Engineer: The target is a DUF1922 domain-containing protein from a Candidatus Bathyarchaeota archaeon.

Target sequence: MVSNRRRGFIIVRCPYCSNLSIAKISYRSRSCSFCGRRFTISQATIVKYADDARMASEIVRSLKKRLRV

Starting antibody Fv, numbered sequentially along each chain: VH: QVQLQQSGAELMKPGASVKISCKATGYTFTDYYMEWVKQRPGHGLEWIGEIDPDDGDTHYNEKFKGKATFTADKSSNTAYMQLSSLTSEDSAVYYCARHRPYLFPLTLYWGQGTSVTVSS VL: DIKMTQSPSSMYASLGERVTITCKASQDIYNNLNWFQQKPGKSPKTLIYRASNLKDGVPSRFSGSGSGQDYSLTISSLEYEDMGIYYCLQLLKYPRTFGSGTKLEIK

Computed backbone of the complex, before any changes:
Amino acid sequence: MVSNRRRGFIIVRCPYCSNLSIAKISYRSRSCSFCGRRFTISQATIVKYADDARMASEIVRSLKKRLRV
Amino acid sequence: QVQLQQSGAELMKPGASVKISCKATGYTFTDYYMEWVKQRPGHGLEWIGEIDPDDGDTHYNEKFKGKATFTADKSSNTAYMQLSSLTSEDSAVYYCARHRPYLFPLTLYWGQGTSVTVSS
Amino acid sequence: DIKMTQSPSSMYASLGERVTITCKASQDIYNNLNWFQQKPGKSPKTLIYRASNLKDGVPSRFSGSGSGQDYSLTISSLEYEDMGIYYCLQLLKYPRTFGSGTKLEIK
Repeated sequence: MVSNRRRGFIIVRCPYCSNLSIAKISYRSRSCSFCGRRFTISQATIVKYADDARMASEIVRSLKKRLRV
Repeated sequence: QVQLQQSGAELMKPGASVKISCKATGYTFTDYYMEWVKQRPGHGLEWIGEIDPDDGDTHYNEKFKGKATFTADKSSNTAYMQLSSLTSEDSAVYYCARHRPYLFPLTLYWGQGTSVTVSS
Repeated sequence: DIKMTQSPSSMYASLGERVTITCKASQDIYNNLNWFQQKPGKSPKTLIYRASNLKDGVPSRFSGSGSGQDYSLTISSLEYEDMGIYYCLQLLKYPRTFGSGTKLEIK
């Protein structure tokens, strides 16, 4: 995990259900937005980085729209 | 139907570079990641890395950083992998594979492979 | 990196036999494991995704099981067309890592 960007955000893939969640890069853990299971960031895949929360939300929306194909 | 058509076999000299193409049809190219995989006889399958064709973002296996470089051309729906400074260890079959690393389903769809032979 | 230890490396089996191939991950991978079959001269094809889900069009004699670090692929009754090399792949973390493969030969 890269931790040198304190105000940055990451889009992570839940290890249990593969759904996307947004976390601050400084977080060590979070609950999955879909299945509710708690995981540490080090146990998950960082799919994308974002500079701020607005960008992170836009990235998640874009990634989820691809599912319609 | 989904198809990944890779470029043909390459016979290369040590020290050269080669660029392998992977043309996608039958789906929206920018909606999926493209994976690259190496297969040497006796060494099985190795993941080289991936590219998101939508924004060009990449993940490389550290083992292949400096060896492999990925690009994607949205206008031709084609992903590329360049291998530099070729040695005999680079002689292998190389596959592209379409993948989505998040949300279900998590299956891969494989191209036919490209053989690269580096003469000693 | 997550190491995948696959066994056996090769085996002979007879038509109609039950065949089991195993993969052990160096850490919990939360069922983020696919199984692939590669027939001679062909590219790999997906058999099982998420440890136990049979991909559409794959014969029902194939099944996957396991959890945590330990996973298995089973062929309930071996058929001649099942000859080839089988690989597991963990999809939890980068870099993605494959098992070393199991060559299945029919005697």

Analyst: Every structure and outcome here is a computed prediction rather than a measurement.

Engineer: The first mutant is L:R50->Q, with L: and H: marking the light and heavy chains and target residues left unprefixed. This CDR-L2 arginine hydrogen-bonds to the Y16 backbone but sits near the like-charged R13. Does the mutant show higher predicted affinity than the start?

Analyst: No, comparable, so the start remains the current lead. The glutamine only grazes R13, and H:Y102 gains contact with V47. Relief of charge repulsion may offset the lost hydrogen bond.

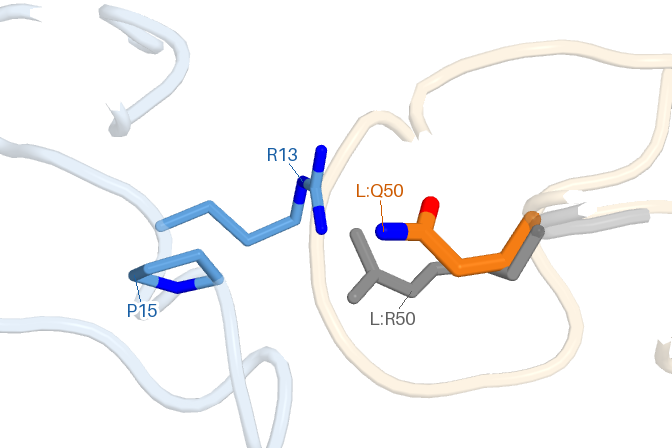
L:R50->Q near R13 and P15, with the old binder laid onto the new pose, the old side chain gray, the new one orange and target residues blue. Only one of the repeated predictions is pictured each time, with dashes for its possible hydrogen bonds; the description keeps to bonds found in a majority of the models.

Engineer: In CDR-H1, H:D31 rests against R66. Could H:D31->E boost binding?

Analyst: No, it is predicted to reduce binding. The mutant has no reliable pose to inspect. Since the charge is unchanged, the extra length may be a poor fit beside R66.

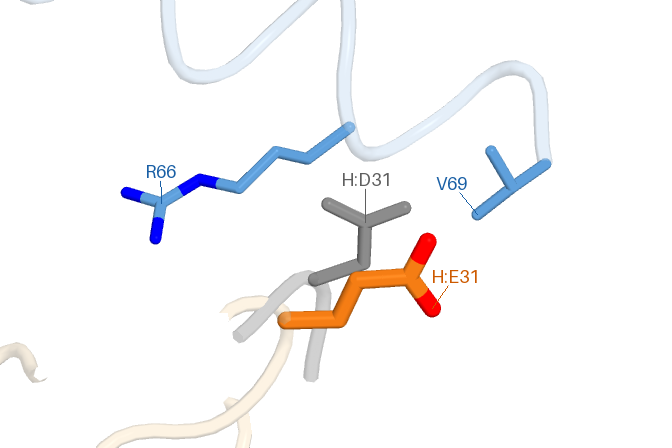
H:D31->E with target residues R66 and V69.

Engineer: L:N32 in CDR-L1 hydrogen-bonds to R13 and the P15 backbone. Does L:N32->I strengthen, weaken or preserve binding?

Analyst: Weakens it greatly, by this prediction. The new contacts are uncertain, but an isoleucine side chain cannot form hydrogen bonds, so it probably leaves polar target groups without a partner.

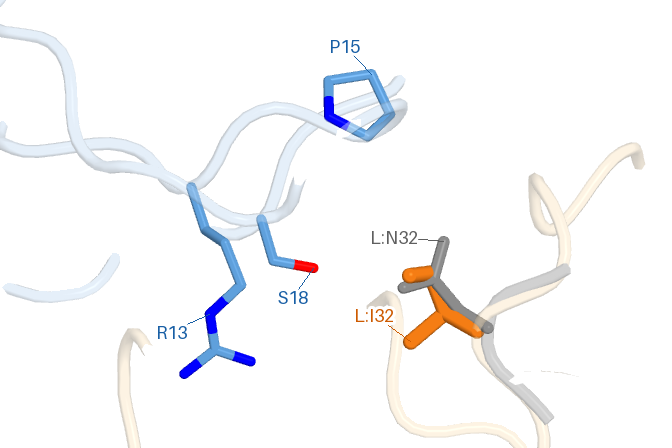
L:N32->I with target residues R13, P15 and S18.

Engineer: H:D55 in CDR-H2 forms a salt bridge with K48. Does binding get worse or better with H:D55->Y?

Analyst: Much worse, as modelled, and no dependable pose emerges. A bulky neutral ring presumably gives up the attraction to the lysine and may crowd the loop.

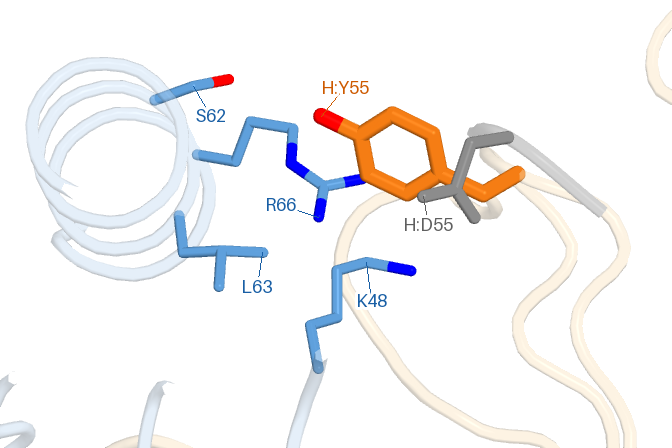
H:D55->Y with target residues K48, S62, L63 and R66.

Engineer: Next, H:D52->V comes with L:K93->F. H:D52 forms salt bridges with K48 and R66, while L:K93 in CDR-L3 hydrogen-bonds to the S42 backbone and lies against Q43. Does this mutant show enhanced affinity over the current lead?

Analyst: No, predicted affinity is sharply diminished. Neither new side chain can be placed with confidence. Losing the salt bridges is a plausible cause, but the two edits' effects cannot be separated here.

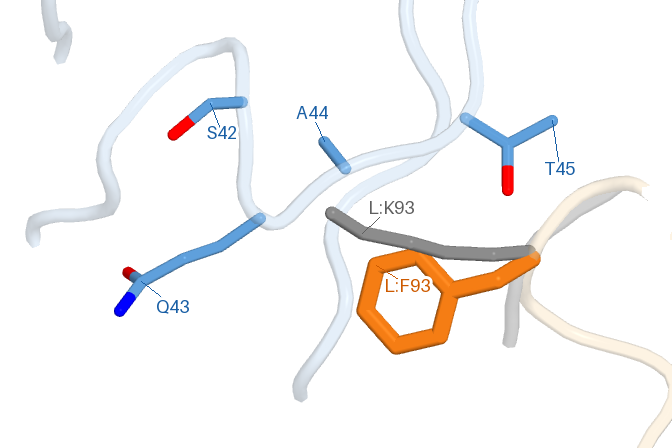
L:K93->F with target residues S42, Q43, A44 and T45, the mutant laid onto the earlier design's pose.

Engineer: L:R96 in CDR-L3 only brushes T45. Could L:R96->W boost binding?

Analyst: Yes, it is predicted to, and this mutant becomes the current lead. The tryptophan makes just glancing contact with R13 and T45, but its surroundings shift. The L:L91 backbone gains a hydrogen bond to R13, which loses its bond to L:N32 and is no longer close to L:R50. H:Y102 adds packing against K64 and L67, while L:K93 leaves Q43. Removing a positive charge near R13 may help the antibody settle against this basic surface.

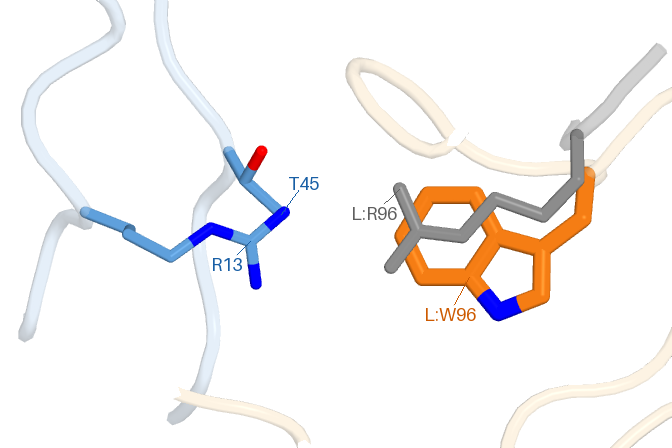
L:R96->W with target residues R13 and T45.

Engineer: With L:W96 carried forward, H:D52 still pairs with K48 and R66. What is your best estimate of how H:D52->Q affects binding?

Analyst: It weakens it, by the computed estimate. Glutamine finds no lasting target contact. H:Y102 trades K64 for V47, and H:F104 comes away from S18. A neutral amide apparently cannot replace a carboxylate between two positive side chains.

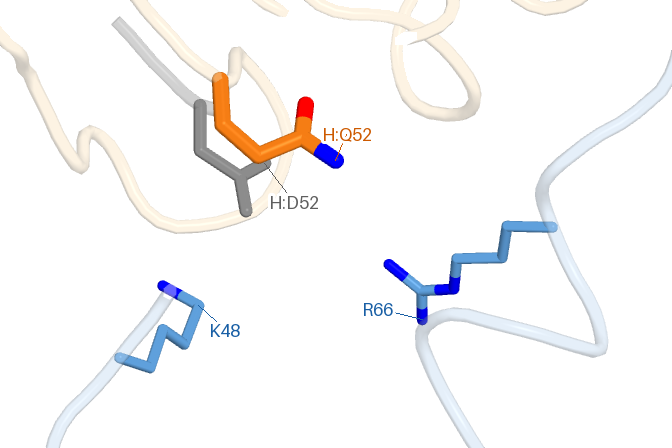
H:D52->Q with target residues K48 and R66.

Engineer: Now H:D52->V is combined with H:Y102->L. The aspartate holds those same salt bridges, and the CDR-H3 tyrosine lies against L20, L63, K64 and L67. Is binding worse or better?

Analyst: Far worse, the prediction says, with no trustworthy pose. Lost charge pairing and a smaller packing surface could both contribute, though neither edit is isolated.

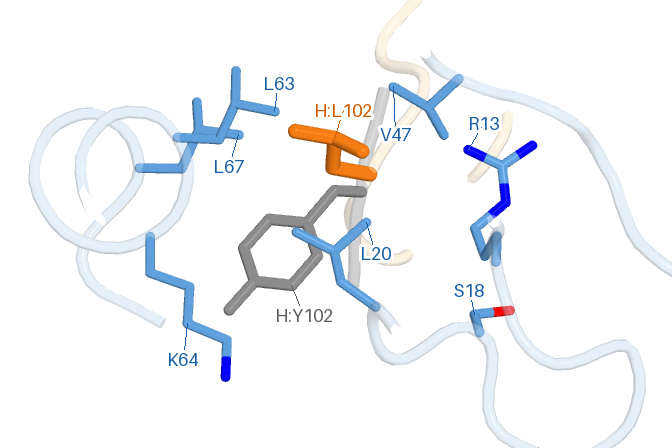
H:Y102->L with target residues including L20, L63, K64 and L67.

Engineer: H:D52->A, alone, trims the partner of K48 and R66 to a methyl group. Is affinity enhanced over the current lead?

Analyst: No, the modelled affinity is greatly diminished. The pose is unresolved, but alanine is unlikely to cause crowding, which points to the missing carboxylate as the cost.

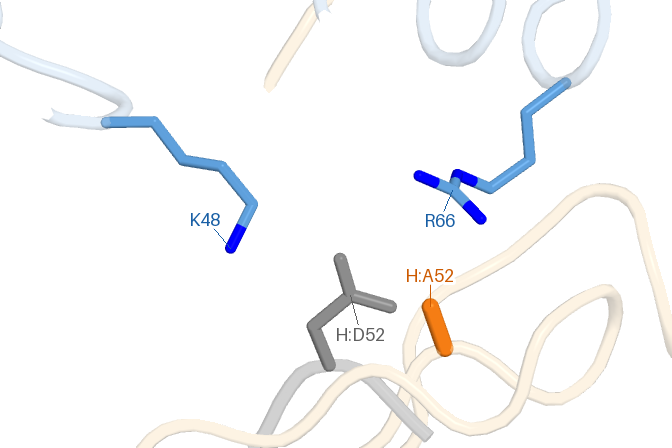
H:D52->A with target residues K48 and R66.

Engineer: H:D52->E keeps the negative charge that pairs with K48 and R66. Could it boost binding?

Analyst: No, it is expected to reduce binding severely, again without a reliable pose. Charge alone seems insufficient, and the site probably needs it at aspartate's shorter reach. The contacts do not explain why glutamine suffers less.

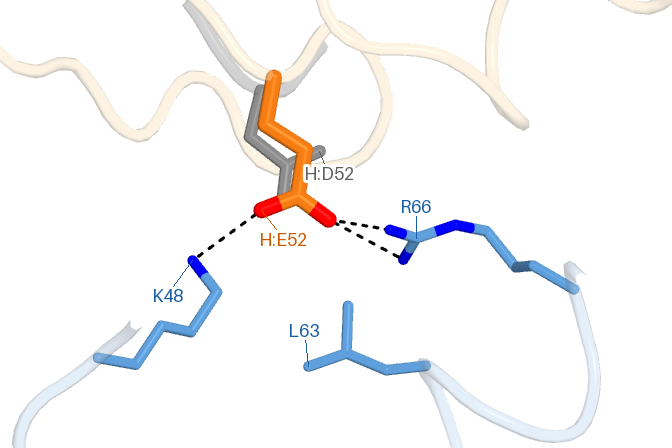
H:D52->E with target residues K48, L63 and R66.

Engineer: L:Y94 in CDR-L3 lightly touches T45 and I46. Would you estimate that L:Y94->L strengthens, weakens or preserves binding?

Analyst: Weakens, by this prediction. Leucine keeps no consistent contact with the target. H:Y102 swaps K64 for R13, and R13 regains its bond to L:N32 but also its unfavorable closeness to L:R50. A flat ring with a polar group may suit this spot better than a branched hydrocarbon.

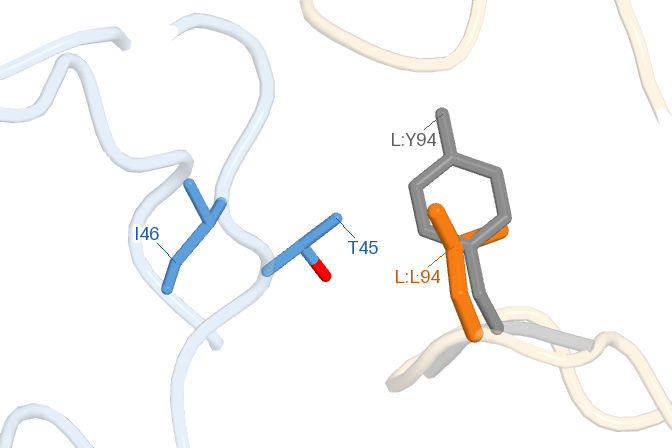
L:Y94->L with target residues T45 and I46.

Engineer: H:Y102 spans L20, L63, K64 and L67. Does binding get worse or better with H:Y102->S?

Analyst: Worse, as predicted. Serine retains only L20. Packing of H:D54 against R66 and H:F104 against S18 also goes, although L:R50 gains a hydrogen bond to S18. Serine is probably too small to reach from the strand carrying L20 to the helix carrying L63 and K64.

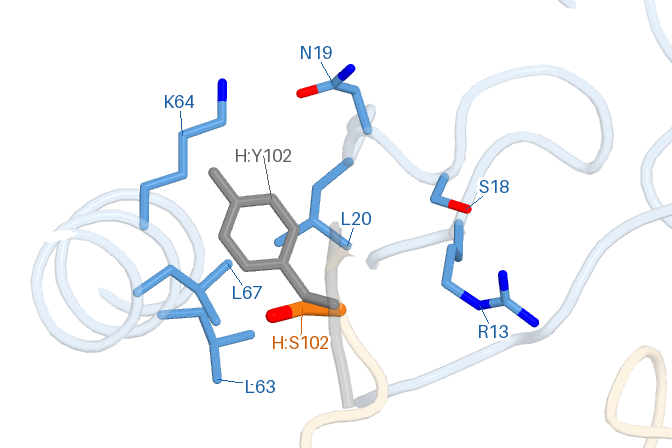
H:Y102->S with target residues including S18, L20, L63, K64 and L67.

Engineer: H:H99->K and H:L103->G come together in CDR-H3. H:H99 has no persistent target contact, and H:L103 hydrogen-bonds to S18 through its backbone. Does this mutant show enhanced affinity?

Analyst: Yes, predicted affinity is greatly enhanced, and both edits join the current lead. H:K99 has no stable contact either, while H:G103 keeps the S18 bond and adds one to the S18 backbone. R13 gains packing from H:Y102 and a hydrogen bond from L:N32, but loses its bond to the H:P101 backbone. Glycine's flexibility may let the loop lie closer along the target strand, though the lysine could also reshape it, so the credit belongs to the pair.

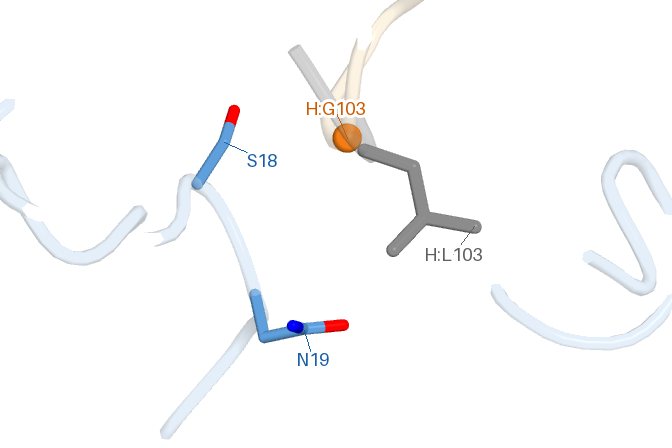
H:L103->G with target residues S18 and N19.

Engineer: In this lead, L:Y94 sits against T45. Could L:Y94->H boost binding?

Analyst: Yes, computed binding improves, making this the current lead. Histidine only skims T45 and I46, but H:Y33 now hydrogen-bonds to the V47 backbone and H:H59 packs against V47. L67 gains contact with H:D31 and loses it with H:P101. A smaller ring may let the heavy chain approach while keeping the flat, polar character that leucine lacks.

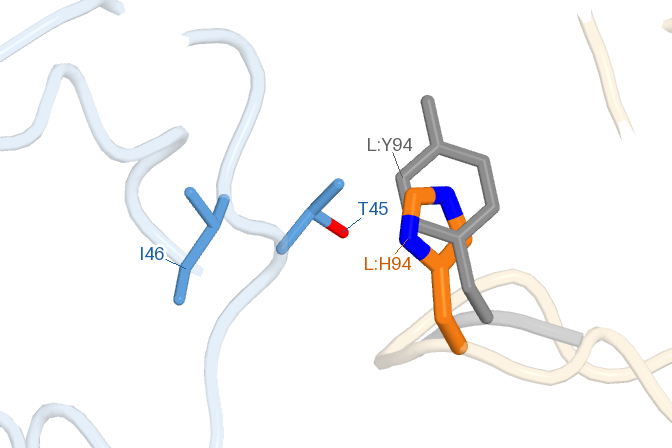
L:Y94->H with target residues T45 and I46.

Engineer: L:L92 in CDR-L3 nestles against P15 and Q43, and its backbone hydrogen-bonds with T45. Does L:L92->H strengthen, weaken or preserve binding?

Analyst: Weakens it substantially, as modelled. Histidine keeps Q43 and some hydrogen bonding to T45, but loses P15 and the bond to the T45 backbone. The L:N32 bond to P15 and the H:H59 contact with V47 disappear too. Leucine's nonpolar fit against the proline probably keeps the neighboring hydrogen bonds aligned.

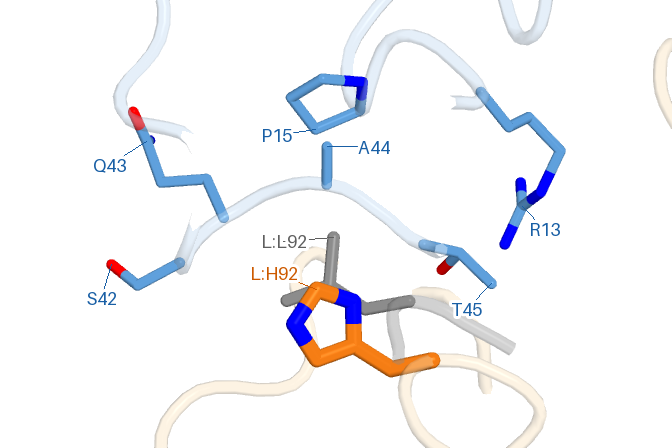
L:L92->H with target residues including P15, Q43 and T45.

Engineer: Which design is best overall?

Analyst: The one carrying L:R96->W, H:H99->K, H:L103->G and L:Y94->H. It is predicted to bind far better than the start, with a confidently modelled interface.

Its sequence: VH: QVQLQQSGAELMKPGASVKISCKATGYTFTDYYMEWVKQRPGHGLEWIGEIDPDDGDTHYNEKFKGKATFTADKSSNTAYMQLSSLTSEDSAVYYCARKRPYGFPLTLYWGQGTSVTVSS VL: DIKMTQSPSSMYASLGERVTITCKASQDIYNNLNWFQQKPGKSPKTLIYRASNLKDGVPSRFSGSGSGQDYSLTISSLEYEDMGIYYCLQLLKHPWTFGSGTKLEIK

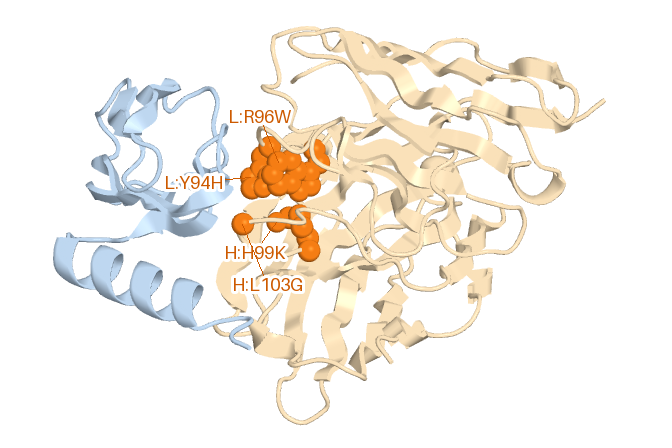
The whole final complex, with the target pale blue, the binder pale orange and side chains that differ from the start as orange spheres.

Engineer: What does this target want from a binder?

Analyst: The predictions favor short acidic side chains facing K48 and R66. H:D52 is better than every replacement tried, and H:D54, H:D55 and H:D57 complete the cluster. They also favor a large aromatic at H:Y102 to cover L20, L63 and K64, a polar amide at L:N32, and nonpolar L:L92 against P15. Backbone hydrogen bonds from H:G103 to S18 and from L:L92 to T45 tie both CDR3 loops to the target.

The predicted gains come from H:K99 with H:G103, tryptophan in place of arginine at L:96, and a small polar ring at L:94. These side chains touch the target little, so they probably help by positioning their neighbors. The predictions argue against removing the charge at H:D52 or H:D55, lengthening H:D31 or H:D52, shrinking H:Y102, putting branched hydrocarbons at L:32 or L:94, and placing histidine at L:92.